# Designing a minibinder against a DUF4314 domain

The starting design is an 82-residue minibinder that meets its target, a DUF4314 domain-containing protein from Phyllobacteriaceae, mainly through its β-strands. Computation, not experiment, supplies every structure and binding outcome described here.

Target sequence: MLDPLYRAGDRLELVHMPDDPSPIPVGTKGTVAMDSTHIGKGRWQTAMKWDNGRTLSIVSPEDKVRILPNDEDSSVAPNDI

Starting binder: LPVEFDPSAPLRLRLRGREIDVRPMREDGEWVLRVPVEVEPGRWETFEVRSPRLTRAAVERLAAKIERELGVKAVMVLPPPQ

Structure prediction before any mutation:
């Protein structure tokens, strides 16, 4: 059993998406829709619900994201926004 | 690689009045179409087809699998011809 790279509900911000012709814009935030799936050879696919309405999955490690604080920080620490 | 669509163009699935991005990927010498779908509120499943070529038939097989599982119309939105 593998611990998923990201879990459903995690908040992420896109940093880099090099191999997609219509990438999510850098800086866009989104929520992980389901736990990351290991797709072999150290790669993970993560279903996303991006705040801009897109649903394009990310593929790690090629796509770079930053994990954002969830409710505990966003309700108190405005620097997360 | 042998493809019938431009892999650089967006591929989308229309389902329940929403469009979902589908990201075709190369894995072990073949194309993989893998799309996460909310099958019930709060429950997600990933649907997948594999094909040596990125063809209309492969795209339609993905839509057919989703229609069968969910009992709702699923339509692949193909890239424009250019």
């Amino acid at each position: 059993m593998l611990d998923p790279l990201y879990r459903a509900g995690d908040r992420l911000e896109l940093v880099h998406m090099p191999d997609d012709p219509s990438p999510i814009p850098v800086g866009t935030k989104g929520t992980v829709a389901m736990d990351s799936t290991h797709i072999g050879k150290g790669r993970w696919q993560t279903a996303m619900k991006w705040d801009n309405g897109r649903t394009l999955s990310i593929v790690s490690p090629e796509d770079k994201v930053r994990i954002l604080p969830n409710d505990e920080d966003s309700s108190v620490a405005p620097n997360d926004i | 690689l042998p493809v019938e669509f431009d892999p650089s163009a967006p591929l989308r699935l229309r389902l329940r009045g929403r469009e979902i991005d589908v990201r075709p990927m190369r894995e072990d010498g073949e194309w993989v179409l893998r799309v996460p779908v909310e099958v019930e509120p709060g429950r997600w499943e990933t649907f997948e087809v594999r094909s040596p070529r990125l063809t209309r038939a492969a795209v339609e097989r993905l839509a057919a699998k989703i229609e069968r599982e969910l009992g709702v119309k699923a339509v692949m939105v193909l890239p424009p011809p250019q």

The binder's Asp21 forms a salt bridge with target Arg54 and hydrogen-bonds to target Thr55, while binder Arg23 pairs with target Asp20 and Asp63. Binder Met25, Arg34, Pro36 and Trp44 add packing. Each variant carries mutations in the binder and is compared with the incumbent, the best design so far.

## 1. W44T

W44T is predicted to weaken binding. In the binder's fifth strand, Trp44 rests against target Ala33 and Met34; with threonine, no reliable complex emerges. The small, polar side chain probably cannot replace the indole's broad nonpolar surface.

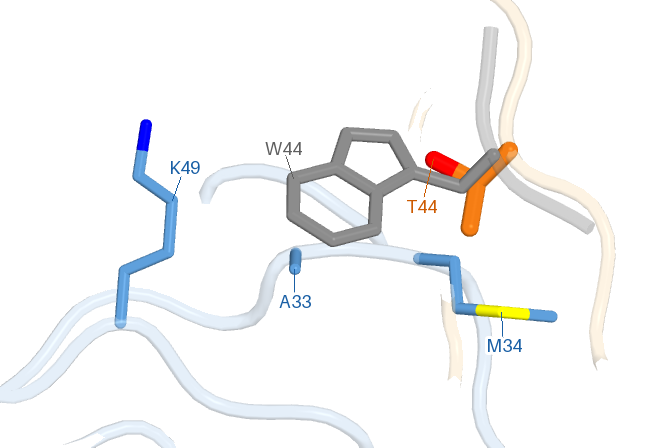
W44T superimposed near target Ala33, Met34 and Lys49, with the old side chain gray, the new one orange and target residues blue. Each close-up shows one of several predicted models, with close polar atoms joined by dashes; the discussion ignores those that don't recur across predictions.

## 2. P24R

This mutation is predicted to strengthen binding greatly. Pro24, in the binder's third strand, has no lasting contact. Arg24 forms a salt bridge and a backbone hydrogen bond with target Asp20, and packs against that residue and target Pro21. Nearby, binder Arg23 and Arg26 gain hydrogen bonds to target Pro18 and Asp19, respectively.

The benefit is plausibly twofold: arginine complements an acidic loop, and removing proline restores a backbone NH that can donate a hydrogen bond. The variant becomes the incumbent.

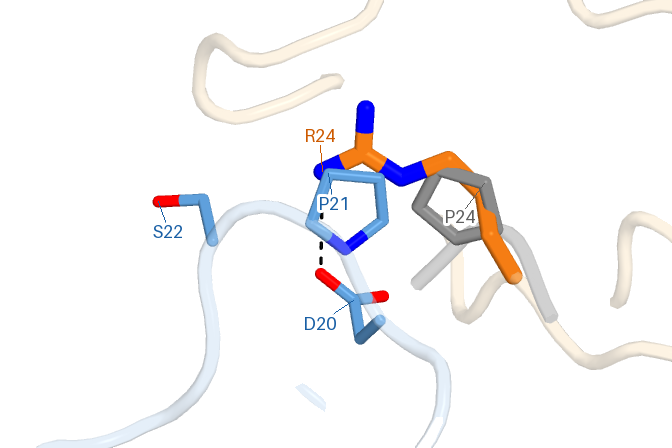
P24R superimposed beside target Asp20, Pro21 and Ser22.

## 3. R24Y

Tyrosine here is predicted to weaken binding sharply. It retains none of arginine's hold on target Asp20 and Pro21, and the neighboring hydrogen bonds to target Pro18 and Asp19 disappear. An available backbone NH is apparently not enough when the side chain is a neutral ring.

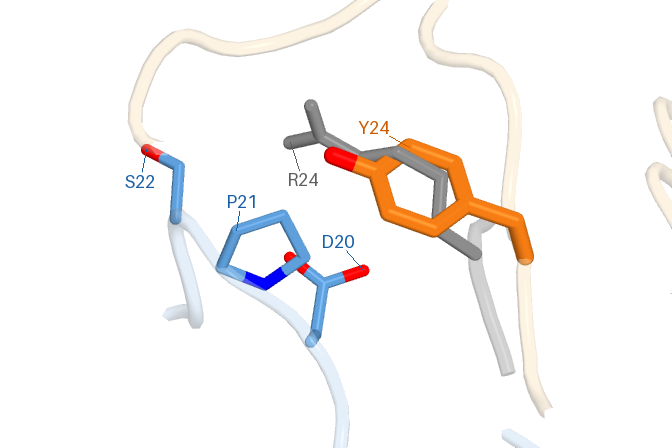
R24Y beside target Asp20, Pro21 and Ser22.

## 4. V59A

V59A is predicted to strengthen binding and is carried forward. Neither valine nor alanine at this position in the binder's first helix engages the target, and binder Arg24 actually loses its packing on target Asp20. Alanine generally favors helices, but the contacts leave the gain unexplained.

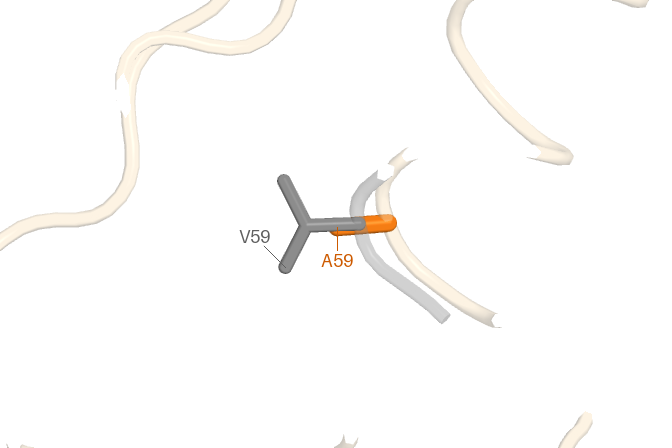
V59A, with no target residue close enough to draw.

## 5. A9K/L78F

Together, these loop mutations are predicted to strengthen binding. Binder Lys9, like the alanine before it, only grazes target Ser22, and position 78 makes no regular contact either way. Binder Arg23 trades a hydrogen bond to the backbone of target Pro18 for one to target Ser57. Neither mutation can be credited alone, and both join P24R and V59A in the incumbent.

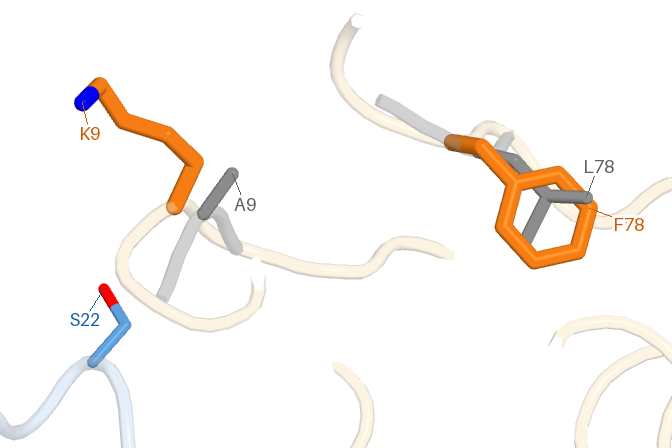
A9K/L78F, with target Ser22.

## 6. P2N

Binding is predicted to weaken substantially with P2N. Neither residue at this loop position holds the target, yet binder Arg24 loses its salt bridge to target Asp20, and binder Trp44 its packing on target Ala47. Proline may restrain the chain usefully, although the link to these losses is unclear.

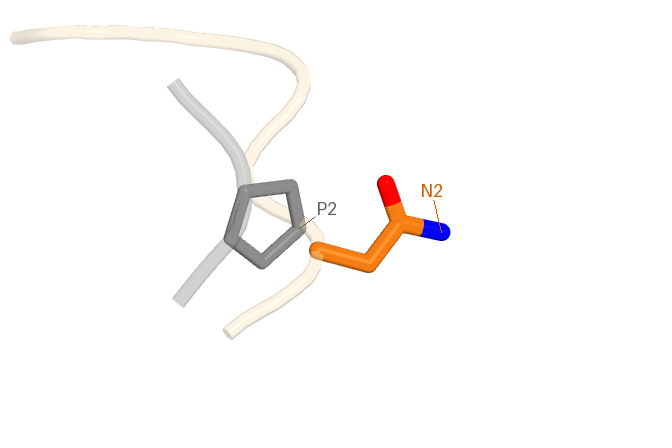
P2N, with no target residue close enough to draw.

## 7. D21L/P36A

This pair is predicted to weaken binding severely, leaving no dependable pose. Leucine cannot reproduce binder Asp21's salt bridge to target Arg54 or its side-chain hydrogen bonding along target Thr55 and Leu56. Alanine offers less surface than binder Pro36, which lies against target Gln45, Ala47 and Ser57. Either change could be responsible.

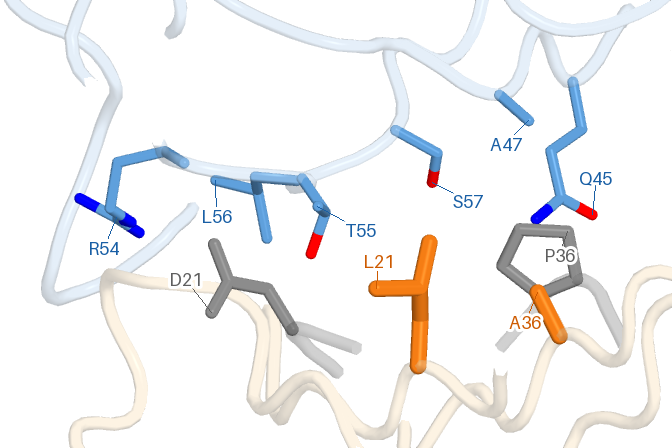
D21L/P36A superimposed near target Gln45, Ala47 and Arg54 through Ser57.

## 8. D21L/R24Q

A steep fall in binding is predicted, and the binder's placement is again uncertain. These mutations remove the charges that pair with target Arg54 and Asp20. Leucine at binder position 21 is common to this variant and the last, which casts suspicion on it without isolating its effect.

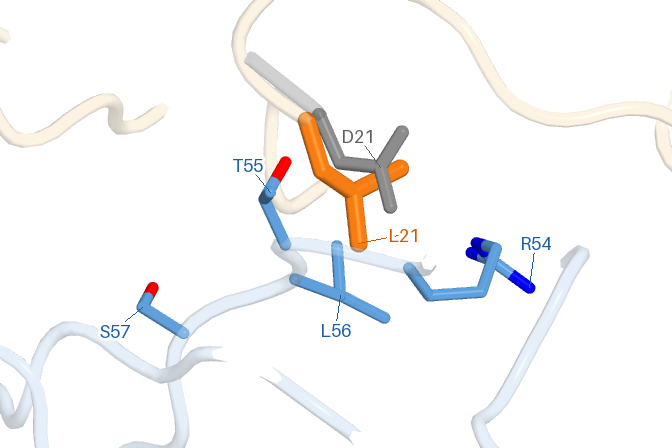
The D21L site superimposed near target Arg54, Thr55, Leu56 and Ser57.

## 9. E40A

Predicted binding is essentially unchanged. Neither glutamate nor alanine at this site in the binder's fourth strand keeps contact with the target, so the charge appears dispensable. Binder Pro7 gains packing on target Pro21, but the incumbent stays.

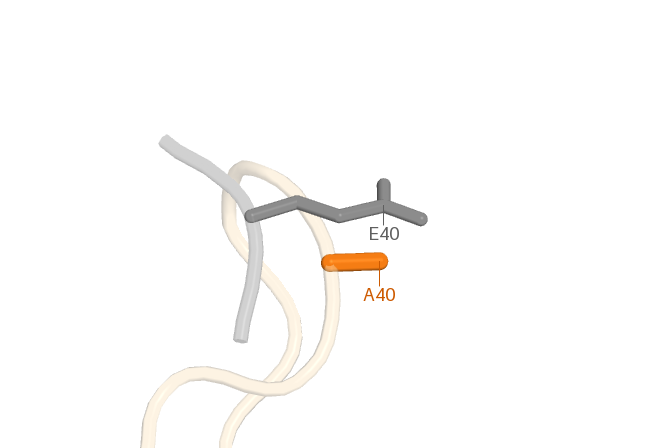
E40A, with no target residue close enough to draw.

## 10. D28G

D28G makes little difference to predicted binding and is not retained. Binder Asp28, in a loop, formed a salt bridge with target Lys41 in the starting design but only brushes it in the incumbent. Glycine thus seems to have little to lose.

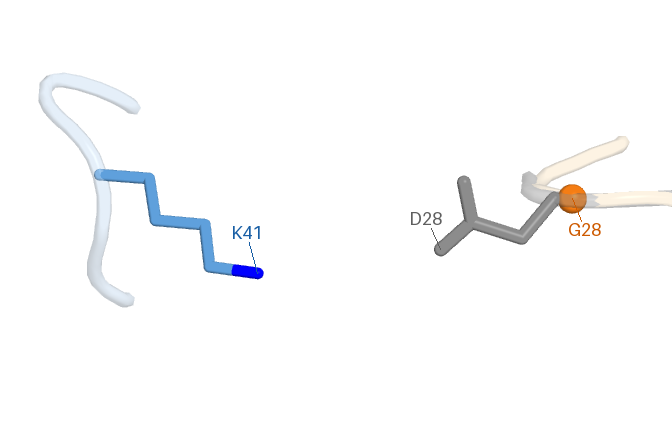
D28G beside target Lys41.

## 11. R24Q

On its own, R24Q is predicted to weaken binding. Glutamine preserves the backbone hydrogen bond to target Asp20 and the packing on target Pro21, but not the salt bridge. Binder Trp31 also loses contact with that proline. The comparison suggests that arginine's charge adds something a flexible, neutral side chain cannot.

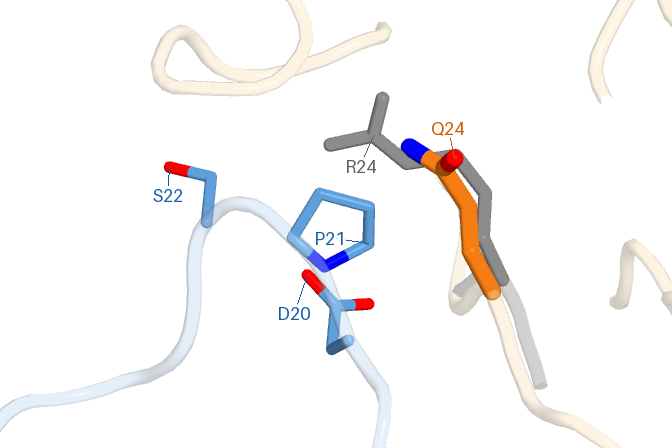
R24Q beside target Asp20, Pro21 and Ser22.

## 12. I20K

I20K is predicted to weaken binding drastically. Ile20, in the binder's second strand, has only a marginal contact with target Thr55, yet the lysine variant cannot be placed with confidence. Replacing a β-branched hydrophobic residue with a charged one may unsettle the strand that presents binder Asp21.

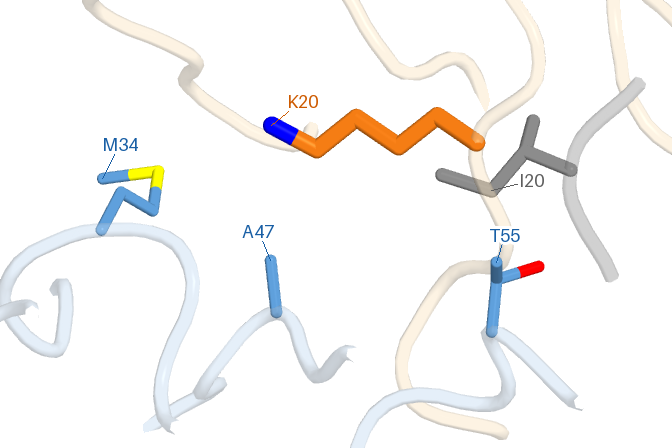
I20K superimposed near target Met34, Ala47 and Thr55.

## 13. E27V

Valine at position 27 is predicted to weaken binding. Glu27, in the binder's third strand, forms a salt bridge with target Arg43, which valine scarcely reaches. Packing shifts elsewhere too, but the lost charge pair is the simplest explanation.

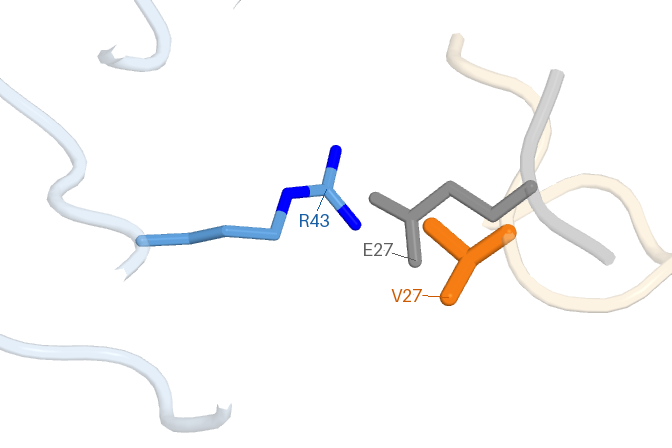
E27V beside target Arg43.

## 14. R23I/R24Y

The combination is predicted to weaken binding heavily, and no convincing pose remains. Binder Arg23 had paired with target Asp20 and Asp63, packed on target Met17 and Leu56, and hydrogen-bonded to the backbone of target Ser57. Isoleucine lacks its charge and reach. Since R24Y is already very costly alone, the share due to R23I is uncertain.

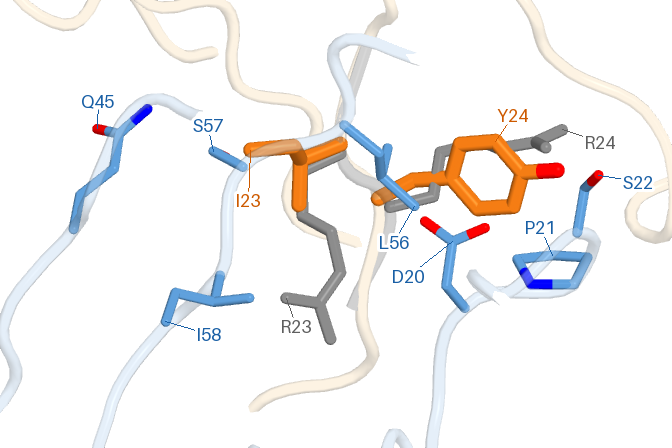
R23I/R24Y superimposed near target Asp20, Pro21, Leu56 and Ser57.

## 15. P10T/E19H

Much weaker binding is predicted for this variant, whose position on the target is unresolved. In the incumbent, the binder's loop residue Pro10 leans on target Arg54, and its Glu19 skims target Thr55. Losing a rigid ring or a negative charge in this region could matter, but the effects cannot be separated.

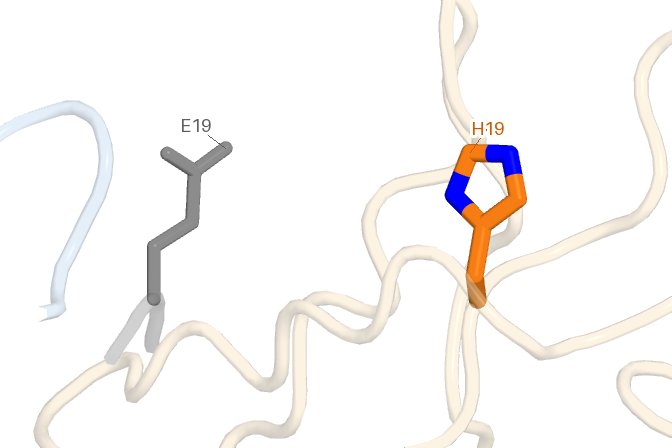
The E19H site superimposed, with no target residue close enough to draw.

## 16. R24W

Tryptophan is predicted to weaken binding markedly. It still packs on target Pro21 but forfeits both the salt bridge and the backbone hydrogen bond to target Asp20. Binder Ser8 also loses its hydrogen bond to target Ser22. As with tyrosine, aromatic bulk seems poorly suited to this acidic loop.

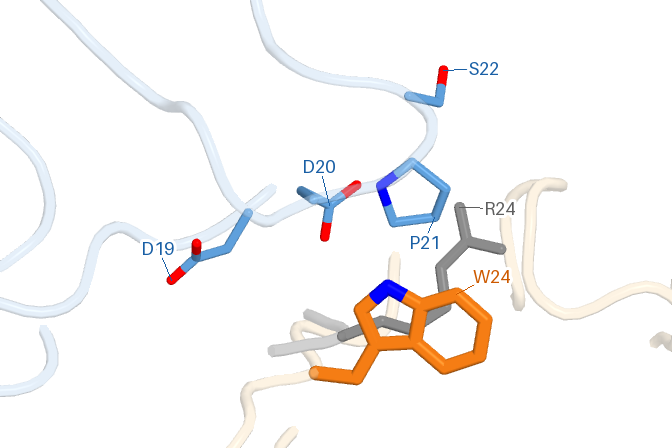
R24W beside target Asp19, Asp20, Pro21 and Ser22.

## 17. D21N

D21N is predicted to weaken binding profoundly, with no trustworthy complex. Asparagine has nearly the shape of aspartate and can still form hydrogen bonds, but it is neutral and swaps an acceptor for a donor. Binder position 21 therefore appears to need the carboxylate itself, for pairing with target Arg54 and accepting hydrogen bonds from the adjoining backbone.

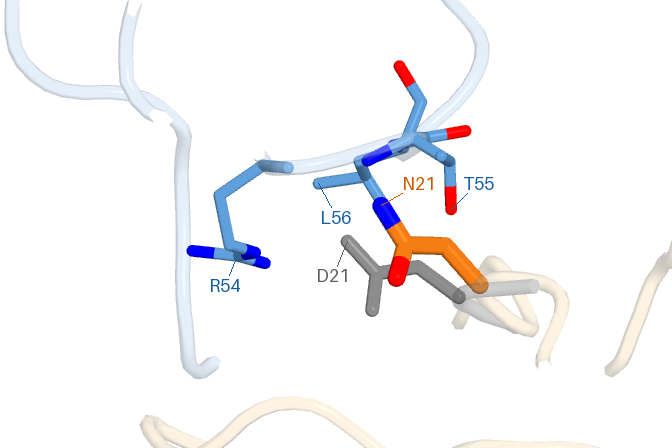
D21N superimposed near target Arg54, Thr55 and Leu56.

## 18. P7V/R24M

These mutations are predicted to weaken binding by a wide margin. Binder Val7 packs on target Pro21, which the loop's original proline only grazed. Binder Met24 keeps the backbone hydrogen bond to target Asp20 but lacks the salt bridge, and binder Ser8 releases target Ser22. The result fits a preference for positive charge at position 24, though P7V may also contribute.

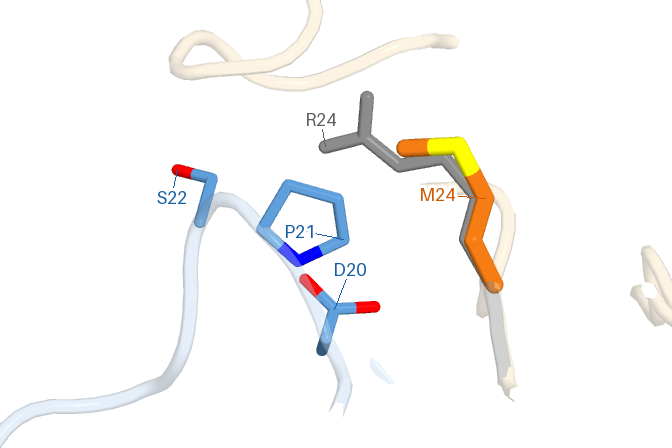
The R24M site beside target Asp20, Pro21 and Ser22.

## 19. E27D

E27D leaves predicted binding about level, and the incumbent stands. Aspartate is shorter than glutamate but maintains the salt bridge to target Arg43. Set beside E27V, this suggests that charge matters more here than length.

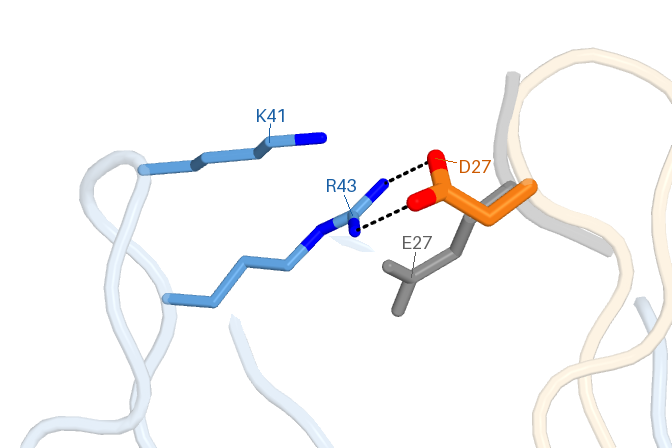
E27D beside target Lys41 and Arg43.

## What the target asks of a binder

The best design carries A9K/P24R/V59A/L78F and is predicted to bind far more strongly than the start, with a confidently modelled interface.

Final binder: LPVEFDPSKPLRLRLRGREIDVRRMREDGEWVLRVPVEVEPGRWETFEVRSPRLTRAAAERLAAKIERELGVKAVMVFPPPQ

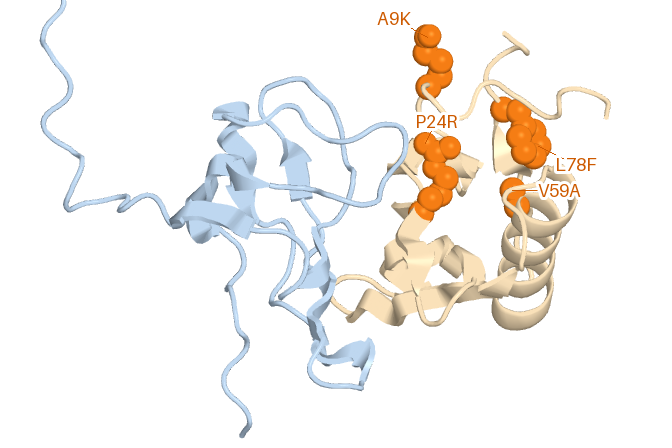
The final complex, with the target pale blue, the binder pale orange and side chains that differ from the start as orange spheres.

The predictions favor complementary charges along the binder's strands: aspartate at position 21 for target Arg54, arginine at 24 for target Asp20, and either acidic residue at 27 for target Arg43. Binder Arg23 also reaches target Asp20 and Asp63, though it is never mutated alone. Around these, the models favor a large nonpolar side chain, tryptophan, at 44 over target Met34 and Ala47, with further packing from binder Met25, Trp31 and Pro36.

They disfavor neutralizing positions 21, 24 or 27, placing an aromatic ring at 24, or shrinking 44 to threonine. Binder Pro2 and Ile20 are also best kept despite their scant contact, whereas positions 28 and 40 tolerate the smaller residues tried.